# A nanobody against Coenzyme PQQ synthesis D

The starting design is a 122-residue nanobody (VHH) with no reliable predicted placement on its target, Coenzyme PQQ synthesis D from Thermoanaerobacterium. Every structure and binding outcome here is computed, and none has been measured.

Target sequence: MRYKKNNYVFIRKENDEEYLLYNSKKNETLLMNDIGYIIFEFAIKYENLDDIIYNVCKFTGDDIDSAKYTIKNFIDELIDKEIIIKVEKYE

Starting design: EVQLQASGGGFVQPGGSLRLSCAASGATSDTSAMGWFRQAPGKEREFVSAINIGLGRGHYYADSVKGRFTISRDNSKNTVYLQMNSLRAEDTATYYCAWDDSFFESLEPRYWGQGTQVTVSS

This is the structural model for those sequences.
């Protein structure tokens, strides 16, 4: 299952620890920390949840079994807030 | 459900120190961060500090407390600490421990502990 950034979402890096996120369709502004941004980037980069979790944990140095629920919950929040959207299989 | 127990508040003179503790119990496996917010009378609740729990090792501070406050955690006990040094009158507030399963800084934390009063007065 693959995701992409919602085209109505704009992200600007404010500093090393904060990213400003604006969803123009919902008129919503959020601040996302550096860990949230990594989960977001890897969610749109990798093709399935297992690869997303593996690569996030590889980047952060965390154990997969202890972190996988936290990562999945945040991906679900990104979907619920319409920051990322599910991509139908193409080809 | 996560339950949060904050302690360590009190009276202190300007320039003094206090250490706050927050113990988390219950189902903490989906915790992304724990931290501290504060609210002075007549003011909005404001962010103080947070530390990543389930993922990453980051810790974060409001600009008003950088260099004076230090957040830390004890993995074996699901406890976070806020060491508050060089306290000022403007640090007087009720301090709330908070728990979150989100990495959005401006969202309200999902769970809140009881407040602990910090009073800085000469």
């Amino acid at each position: 299952m693959r995701y992409k950034k919602n085209n109505y979402v704009f992200i600007r890096k404010e500093n090393d620890e904060e990213y400003l996120l604006y969803n123009s369709k919902k008129n919503e502004t959020l601040l996302m920390n550096d860990i949230g941004y990594i989960i977001f980037e890897f969610a749109i980069k990798y093709e399935n949840l297992d690869d997303i979790i593996y690569n996030v944990c590889k980047f952060t140095g965390d154990d997969i079994d202890s972190a996988k629920y936290t990562i999945k919950n945040f991906i679900d929040e990104l979907i619920d807030k319409e920051i990322i959207i599910k991509v139908e299989k193409y080809e | 459900e996560v339950q949060l127990q904050a302690s360590g508040g009190g009276f202190v003179q300007p320039g003094g120190s206090l250490r706050l503790s927050c113990a988390a119990s219950g189902a903490t496996s989906d915790t992304s961060a724990m931290g501290w917010f504060r609210q002075a009378p007549g003011k909005e609740r404001e962010f103080v500090s947070a530390i990543n729990i389930g993922l990453g090792r980051g810790h974060y501070y409001a600009d008003s407390v950088k260099g004076r406050f230090t957040i830390s955690r004890d993995n074996s006990k699901n406890t976070v600490y806020l060491q508050m040094n060089s306290l000022r009158a403007e640090d007087t507030a009720t301090y709330y421990c908070a728990w979150d399963d989100s990495f959005f800084e401006s969202l309200e934390p999902r769970y809140w502990g009881q407040g602990t009063q910090v009073t800085v007065s000469s």

Residues are numbered sequentially along each chain, without an antibody numbering scheme. All substitutions are in the binder, and each variant is made from the working design, the best one up to that point.

## The CDR2 and CDR3 loops

What happens with G56L in CDR2 and E105I in CDR3, where neither old residue has a defined contact? The variant is predicted to bind far better and becomes the working design. L56 rests against target I35 and F74 and makes a backbone hydrogen bond to target N33. I105 lies against target L31, and their backbones hydrogen-bond. The new side chains probably bury nonpolar surface, though their separate contributions are unknown.

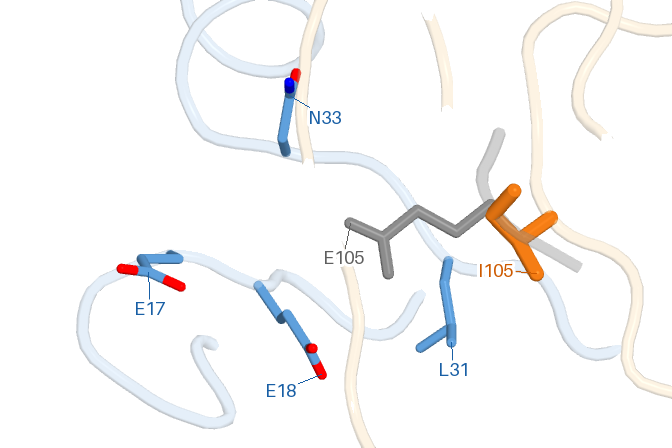
E105I, with the old side chain in gray, the new one in orange and target E17, E18, L31 and N33 in blue. In every panel, a dashed line is a polar contact in that particular model; some don't hold up in repeat predictions, and the text doesn't count them.

Binder R57 forms a salt bridge with target D62, touches I35 and makes a backbone hydrogen bond to N33, while binder I105 pairs with target L31. How does R57V with I105Y fare? The predicted effect is strongly negative, and the binder loses its defined placement. Valine cannot keep the salt bridge, and tyrosine may be too bulky beside the target's strand.

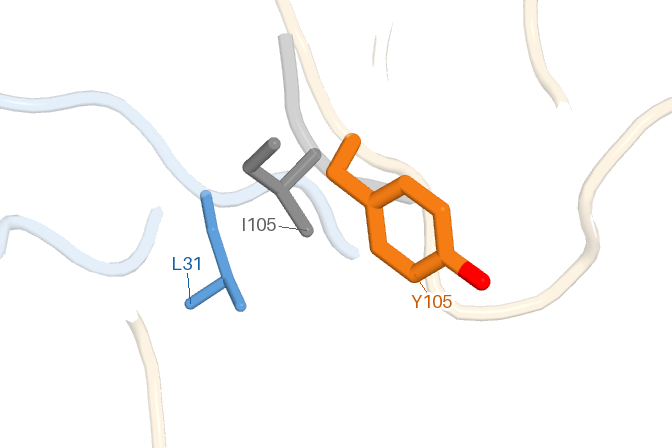
I105Y beside target L31.

What does L55Y do in CDR2, where leucine touches target D62, T70 and I71? This variant is predicted to bind better and is carried forward. Y55 keeps those neighbours, reaches target I35 and A67, and hydrogen-bonds to D62. Tyrosine seems to suit this mixed site, offering a broad ring to the helices and a hydroxyl to the acidic loop residue.

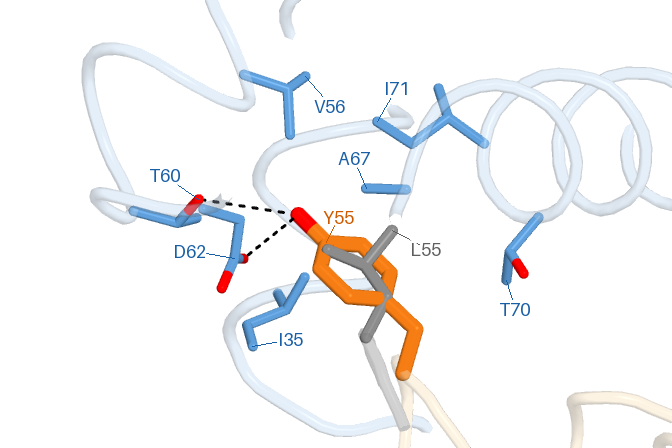
L55Y among target I35, D62, A67, T70 and I71.

## The target's helical face

Binder Y55 now fills that site, while binder F103 lies on target T70, N73 and F74 with a backbone hydrogen bond to E77. What follows from Y55N with F103V? Predicted binding is far worse, and no dependable pose emerges. Both substitutions trade rings for shorter side chains, which probably cover too little of the helices.

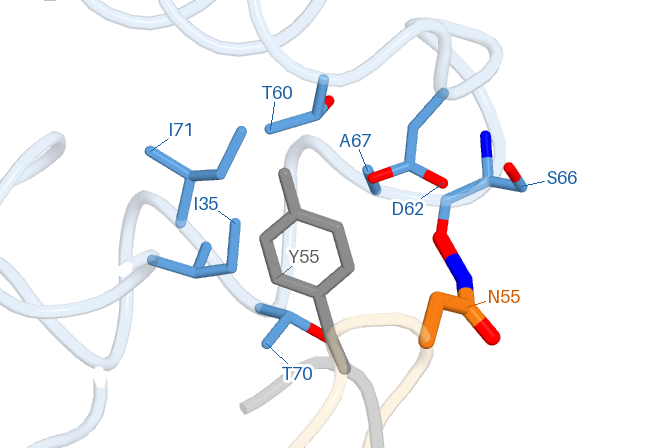
Y55N with target I35, D62, A67, T70 and I71.

Binder Y55 hydrogen-bonds to target D62, and binder F104 sits among target L30, M32, F74, E77, L78, K81 and I83. What if Y55F and F104Y move a hydroxyl from one position to the other? The variant is predicted to bind much worse, with its placement uncertain. Phenylalanine at 55 has no hydroxyl for target D62, and tyrosine at 104 may bury one in a largely nonpolar pocket. Either could be responsible.

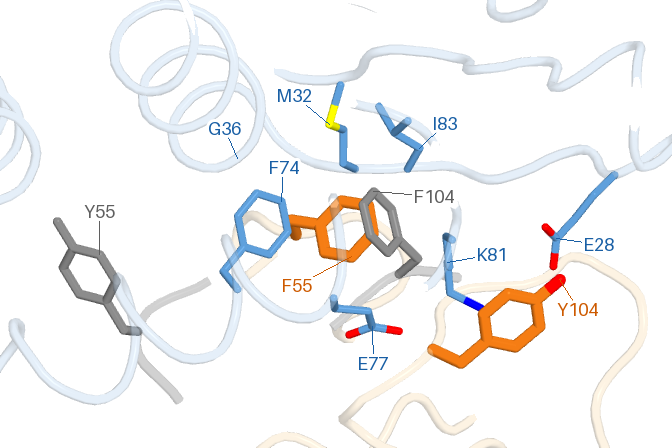
Y55F and F104Y laid onto the earlier design's pose, with target M32, G36, F74, E77, K81 and I83.

What about Y55A with L56F, which alters the tyrosine by target D62 and the leucine on target I35 and F74? The predicted effect is strongly negative, and the model cannot place the binder reliably. Alanine would leave the tyrosine's site mostly empty, and a ring next door apparently fails to compensate or adds crowding.

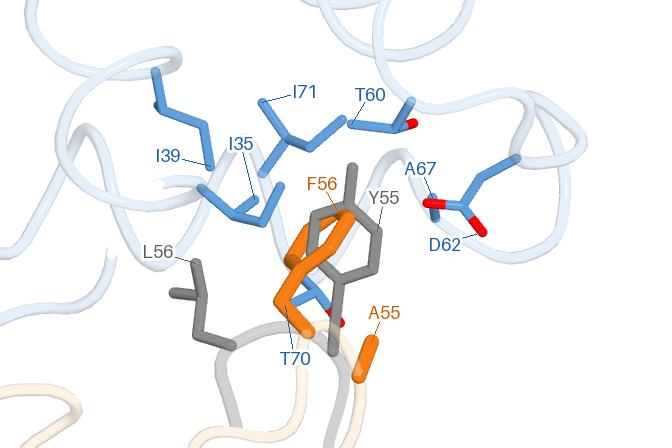
Y55A and L56F near target I35, I39, D62, T70 and I71.

## Around target L31, N33 and E77

Binder I105 meets target L31 through both packing and a backbone hydrogen bond. How does I105S alone fare? It is predicted to bind far worse and yields no settled pose. Serine has the same backbone groups, so the loss points to the side chain. Isoleucine probably helps by covering target L31 and by favoring an extended backbone, as β-branched residues tend to.

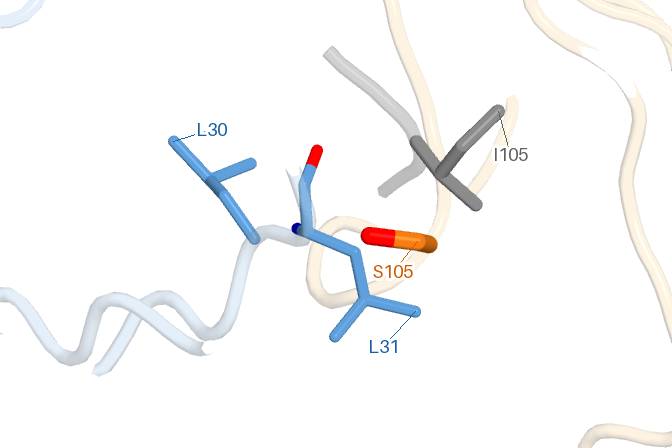
I105S laid onto the earlier design's pose, beside target L30 and L31.

In the working design's current model, binder R57 only grazes target N33, and binder S102 hydrogen-bonds to target E77. What do R57S and S102G do together? The predicted effect is negative. S57 makes a backbone hydrogen bond to target N33, but G102 hardly reaches target E77. Losing the serine hydroxyl and loosening CDR3 may be the cost, although the arginine's charge could also matter.

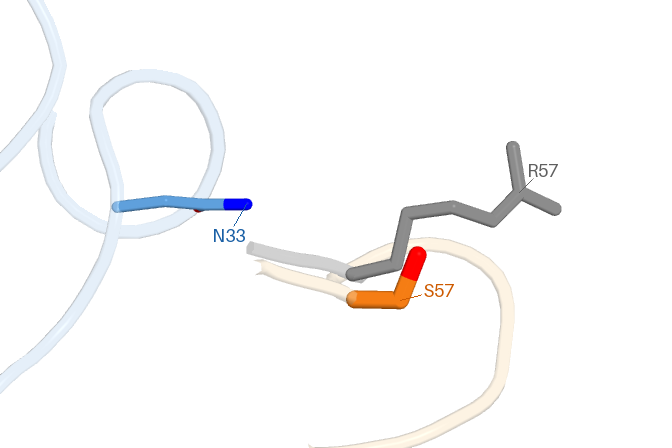
R57S beside target N33.

Binder F103 lies on target T70, N73 and F74, and binder F104 occupies the pocket around target L30, M32 and L78. What comes of F103M with F104L? The variant is predicted to bind better, and both substitutions join the working design. M103 keeps the old contacts and adds packing against target E77. L104 gives up packing on target E77 and I83 but gains a backbone hydrogen bond to E77. These more adaptable nonpolar side chains may let the loop settle against the helix, though neither can be credited alone.

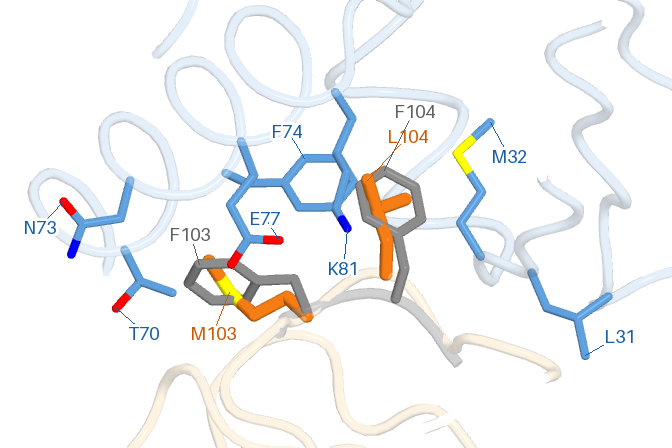
F103M and F104L with target M32, T70, N73, F74, E77 and K81.

## CDR2 and the flanks of CDR3

What is the effect of Y55P, where tyrosine spans target I35, D62, A67, T70 and I71? Predicted binding is far worse. P55 touches only target T70, and in CDR3, M103 loses target T70 while L104 loses target L78. Proline lacks the tyrosine's reach and hydroxyl, and the wider losses suggest that Y55 helps seat both loops.

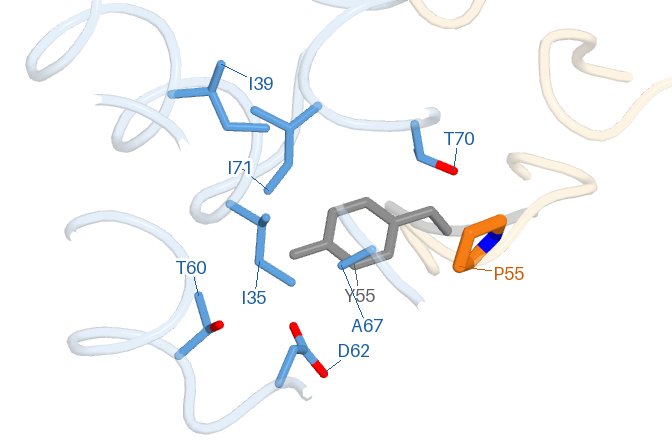
Y55P among target I35, D62, A67, T70 and I71.

Binder S102 bonds to target E77, and binder L107 leans on target T29. How does S102G with L107I compare? It is predicted to bind worse. I107 still touches target T29, but G102 only brushes target E77, and binder M103 and L104 lose packing on target E77 and L78 respectively. The repeated setback with S102G suggests that the serine's bond is useful, without isolating it.

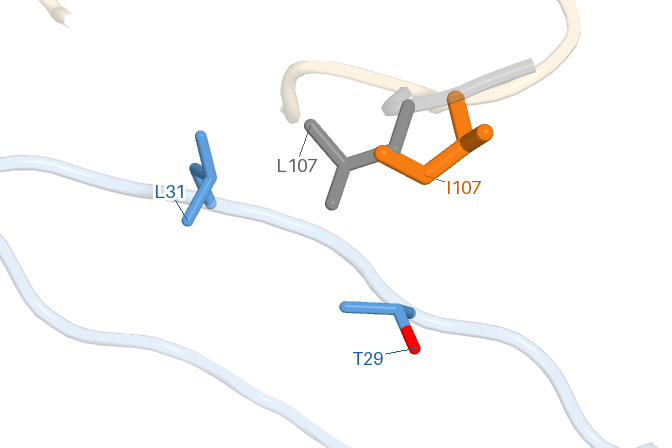
L107I beside target T29 and L31.

What if Y55P, removing the ring by target D62, comes with E108Q, at a CDR3 residue with no persistent target contact? The predicted effect is strongly negative. P55 reaches only target T70, and Q108 finds no lasting partner. Binder K66 loses its salt bridge to target E18, while M103's packing and L104's backbone bond to target E77 disappear. The proline alone could explain a loss this large.

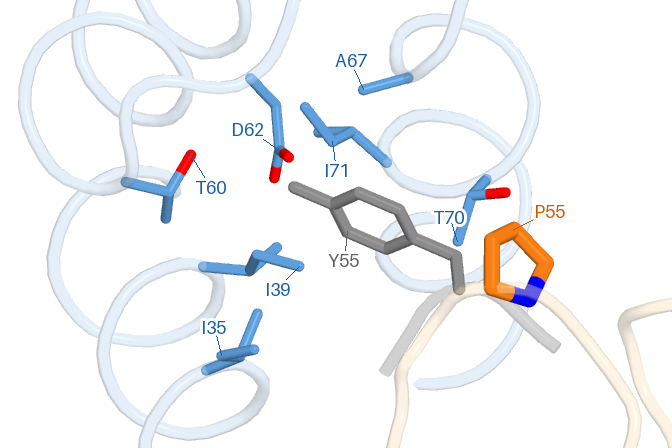
Y55P with target I35, T60, D62, T70 and I71.

Binder Y55 hydrogen-bonds to target D62, and binder R57 now forms a salt bridge with it again. How do Y55P and R57K fare together? The variant is predicted to bind far worse and has no trustworthy placement. Lysine preserves the positive charge, but that apparently cannot make up for the missing tyrosine.

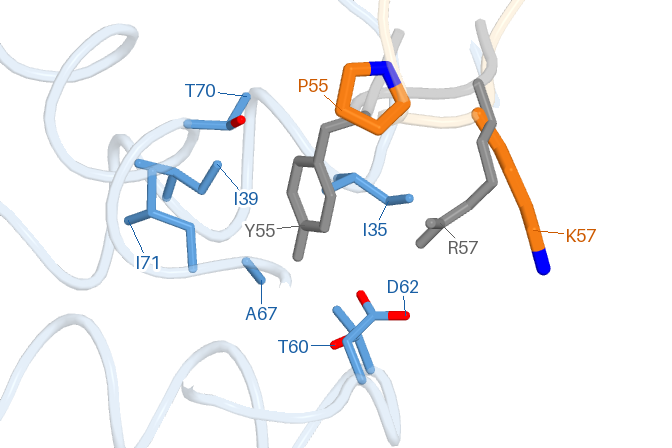
Y55P and R57K laid onto the earlier design's pose, with target I35, T60, D62 and T70.

What results from Y55P with S102G, replacing residues that hydrogen-bond to target D62 and E77 respectively? Binding is predicted to be much worse. P55 retains just target T70, and G102 scarcely meets target E77. Binder K66 loses its bridge to target E18, and binder M103 and L104 lose packing on target E77 and L78. Both loops seem less well seated, much as with Y55P alone.

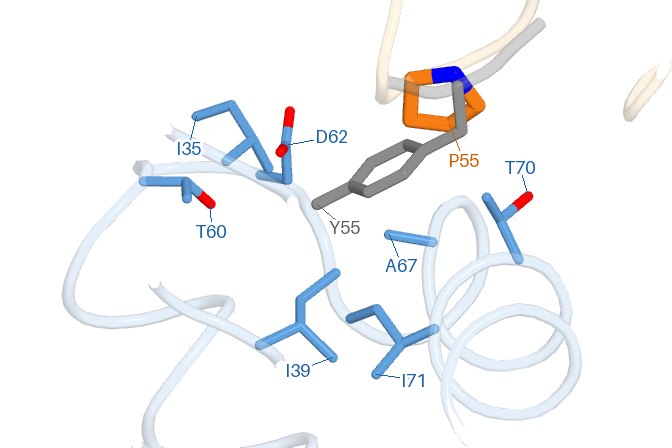
Y55P near target I35, I39, D62, A67 and T70.

## The nonpolar centre and its rim

Binder M103 runs along target T70, N73, F74 and E77, and binder L107 touches target T29. What does M103F with L107V do? The predicted effect is strongly negative, leaving no clear pose. Phenylalanine at 103 is tolerated earlier alongside F104, so it may fit poorly beside L104, or the shorter V107 may be at fault. The contacts do not settle this.

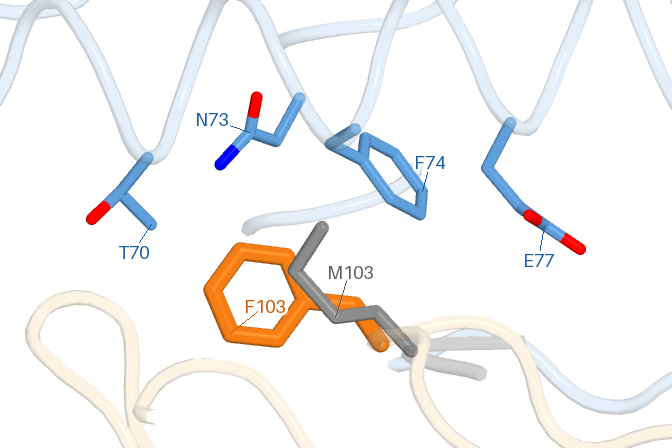
M103F against target T70, N73, F74 and E77.

Binder L56 touches target I35 and F74 and makes a backbone bond to N33. What happens when L56I is paired with L107F, replacing the leucine on target T29? The variant is predicted to bind far worse.

I56 adds target G36 but loses the N33 bond, while F107 adds target L31 and a backbone bond with T29. Binder Y55 gains target I39 and T60, and binder R57 trades its salt bridge to target D62 for a backbone bond to N33. Framework Y60 loses packing on target N33, and framework Y61 its bond to target E18. The binder seems to shift, with the new contacts failing to repay those lost.

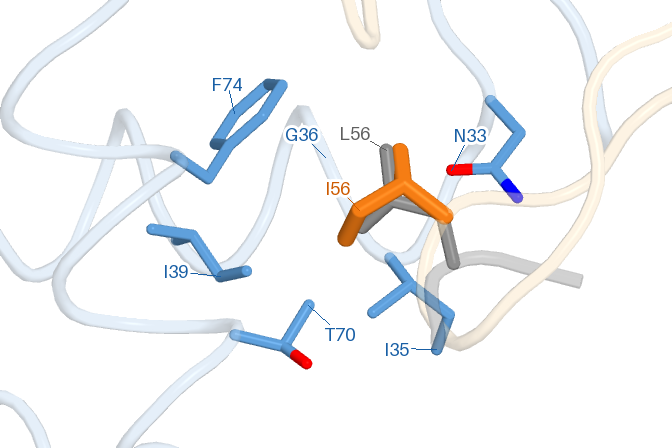
L56I among target N33, I35, G36 and F74.

How does Y55V with L104I fare, changing the ring by target D62 and the leucine in the pocket around target M32 and F74? Predicted binding is far worse. V55 reaches only target A67 and T70. I104 touches target E77 but loses the backbone bond to it and the contact with target M32, and binder M103 slips off target T70. Valine is probably too short, and isoleucine's branching may suit the pocket less well.

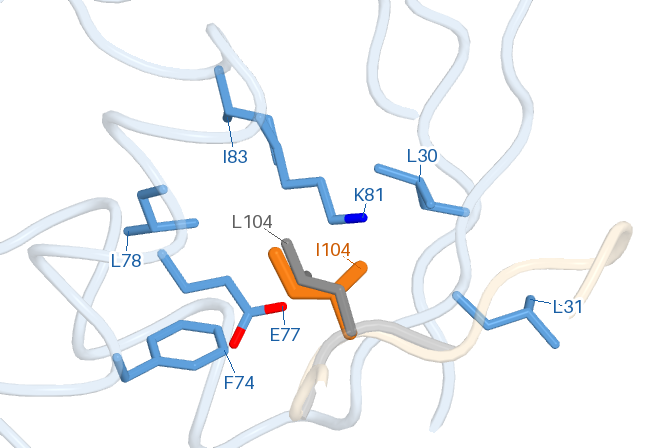
L104I with target L30, F74, E77, L78 and K81.

Binder T31 in CDR1 touches target N73, and binder M103 stretches from target T70 to E77. What do T31Y and M103I bring? Their predicted effect is strongly negative. Y31 still touches only target N73, while I103 keeps its backbone bond but loses packing on target T70 and E77. Binder Y55 gains a hydrogen bond to target T60, but binder L56 and L104 lose target F74 and L78 respectively. Isoleucine may lack methionine's reach, though the larger Y31 could contribute.

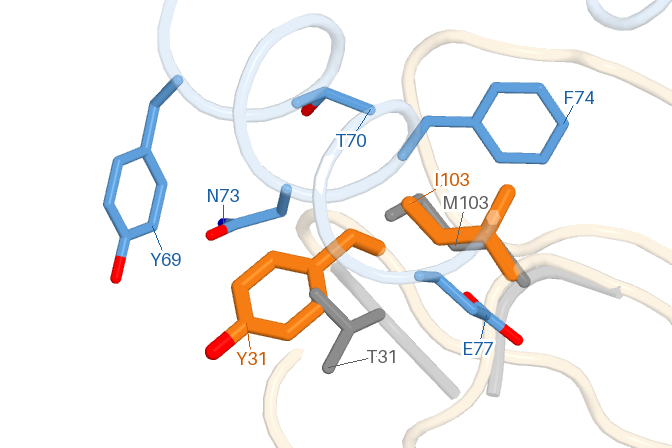
M103I and T31Y with target Y69, T70, N73, F74 and E77.

Binder S102 hydrogen-bonds to target E77, and binder S106 skims target T29 and L30. What about S102H with S106I? This variant is predicted to bind much worse and cannot be placed with confidence. Both substitutions add bulk, which may crowd the loop where it approaches the target.

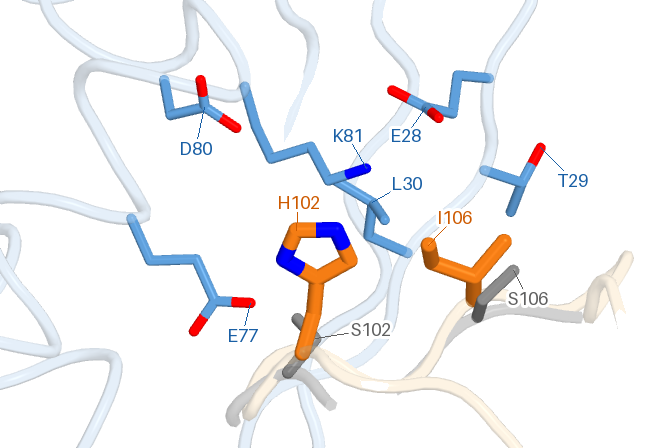
S102H and S106I near target T29, L30, E77, D80 and K81.

## The whole interface

The best design overall carries L55Y, G56L, F103M, F104L and E105I. It is predicted to bind far better than the start, with a confidently modelled interface.

Final design: EVQLQASGGGFVQPGGSLRLSCAASGATSDTSAMGWFRQAPGKEREFVSAINIGYLRGHYYADSVKGRFTISRDNSKNTVYLQMNSLRAEDTATYYCAWDDSMLISLEPRYWGQGTQVTVSS

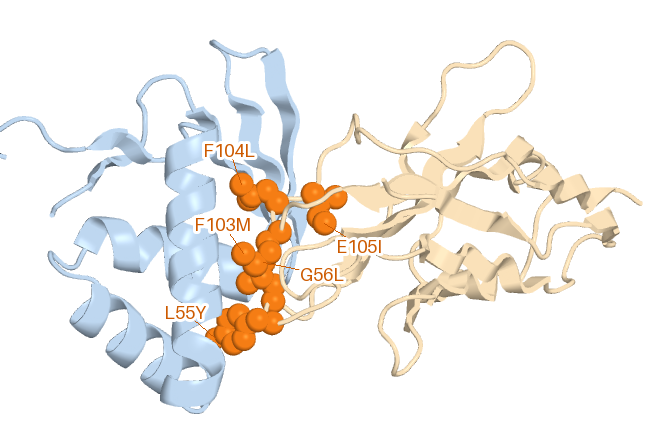
The final complex, with the target in pale blue, the binder in pale orange and side chains that differ from the start as orange spheres.

In CDR2, the predictions favor tyrosine at 55, spanning the target's helices and hydrogen-bonding to target D62. Beside it, leucine at 56 covers target I35 and F74, and arginine at 57 can pair with target D62.

In CDR3, they favor a small hydrogen-bonding serine at 102 for target E77, followed by nonpolar side chains without rings: methionine at 103 along the helix, leucine at 104 in the pocket formed by target L30, M32, F74 and L78, and isoleucine at 105 against target L31. At the rim, binder L107 meets target T29. Framework F47, Y60, Y61 and K66 add contacts around target E18 and L31 to N33, though no variant changes them.

The predictions most clearly disfavor proline at 55 and serine at 105, each tested alone. Paired substitutions also argue, less directly, against removing the ring or hydroxyl at 55, placing glycine or histidine at 102, putting tyrosine at 104, or using β-branched residues at 56, 103 or 104. Overall, they favor nonpolar side chains shaped to cover the target's surface while preserving the backbone hydrogen bonds to target L31, N33 and E77.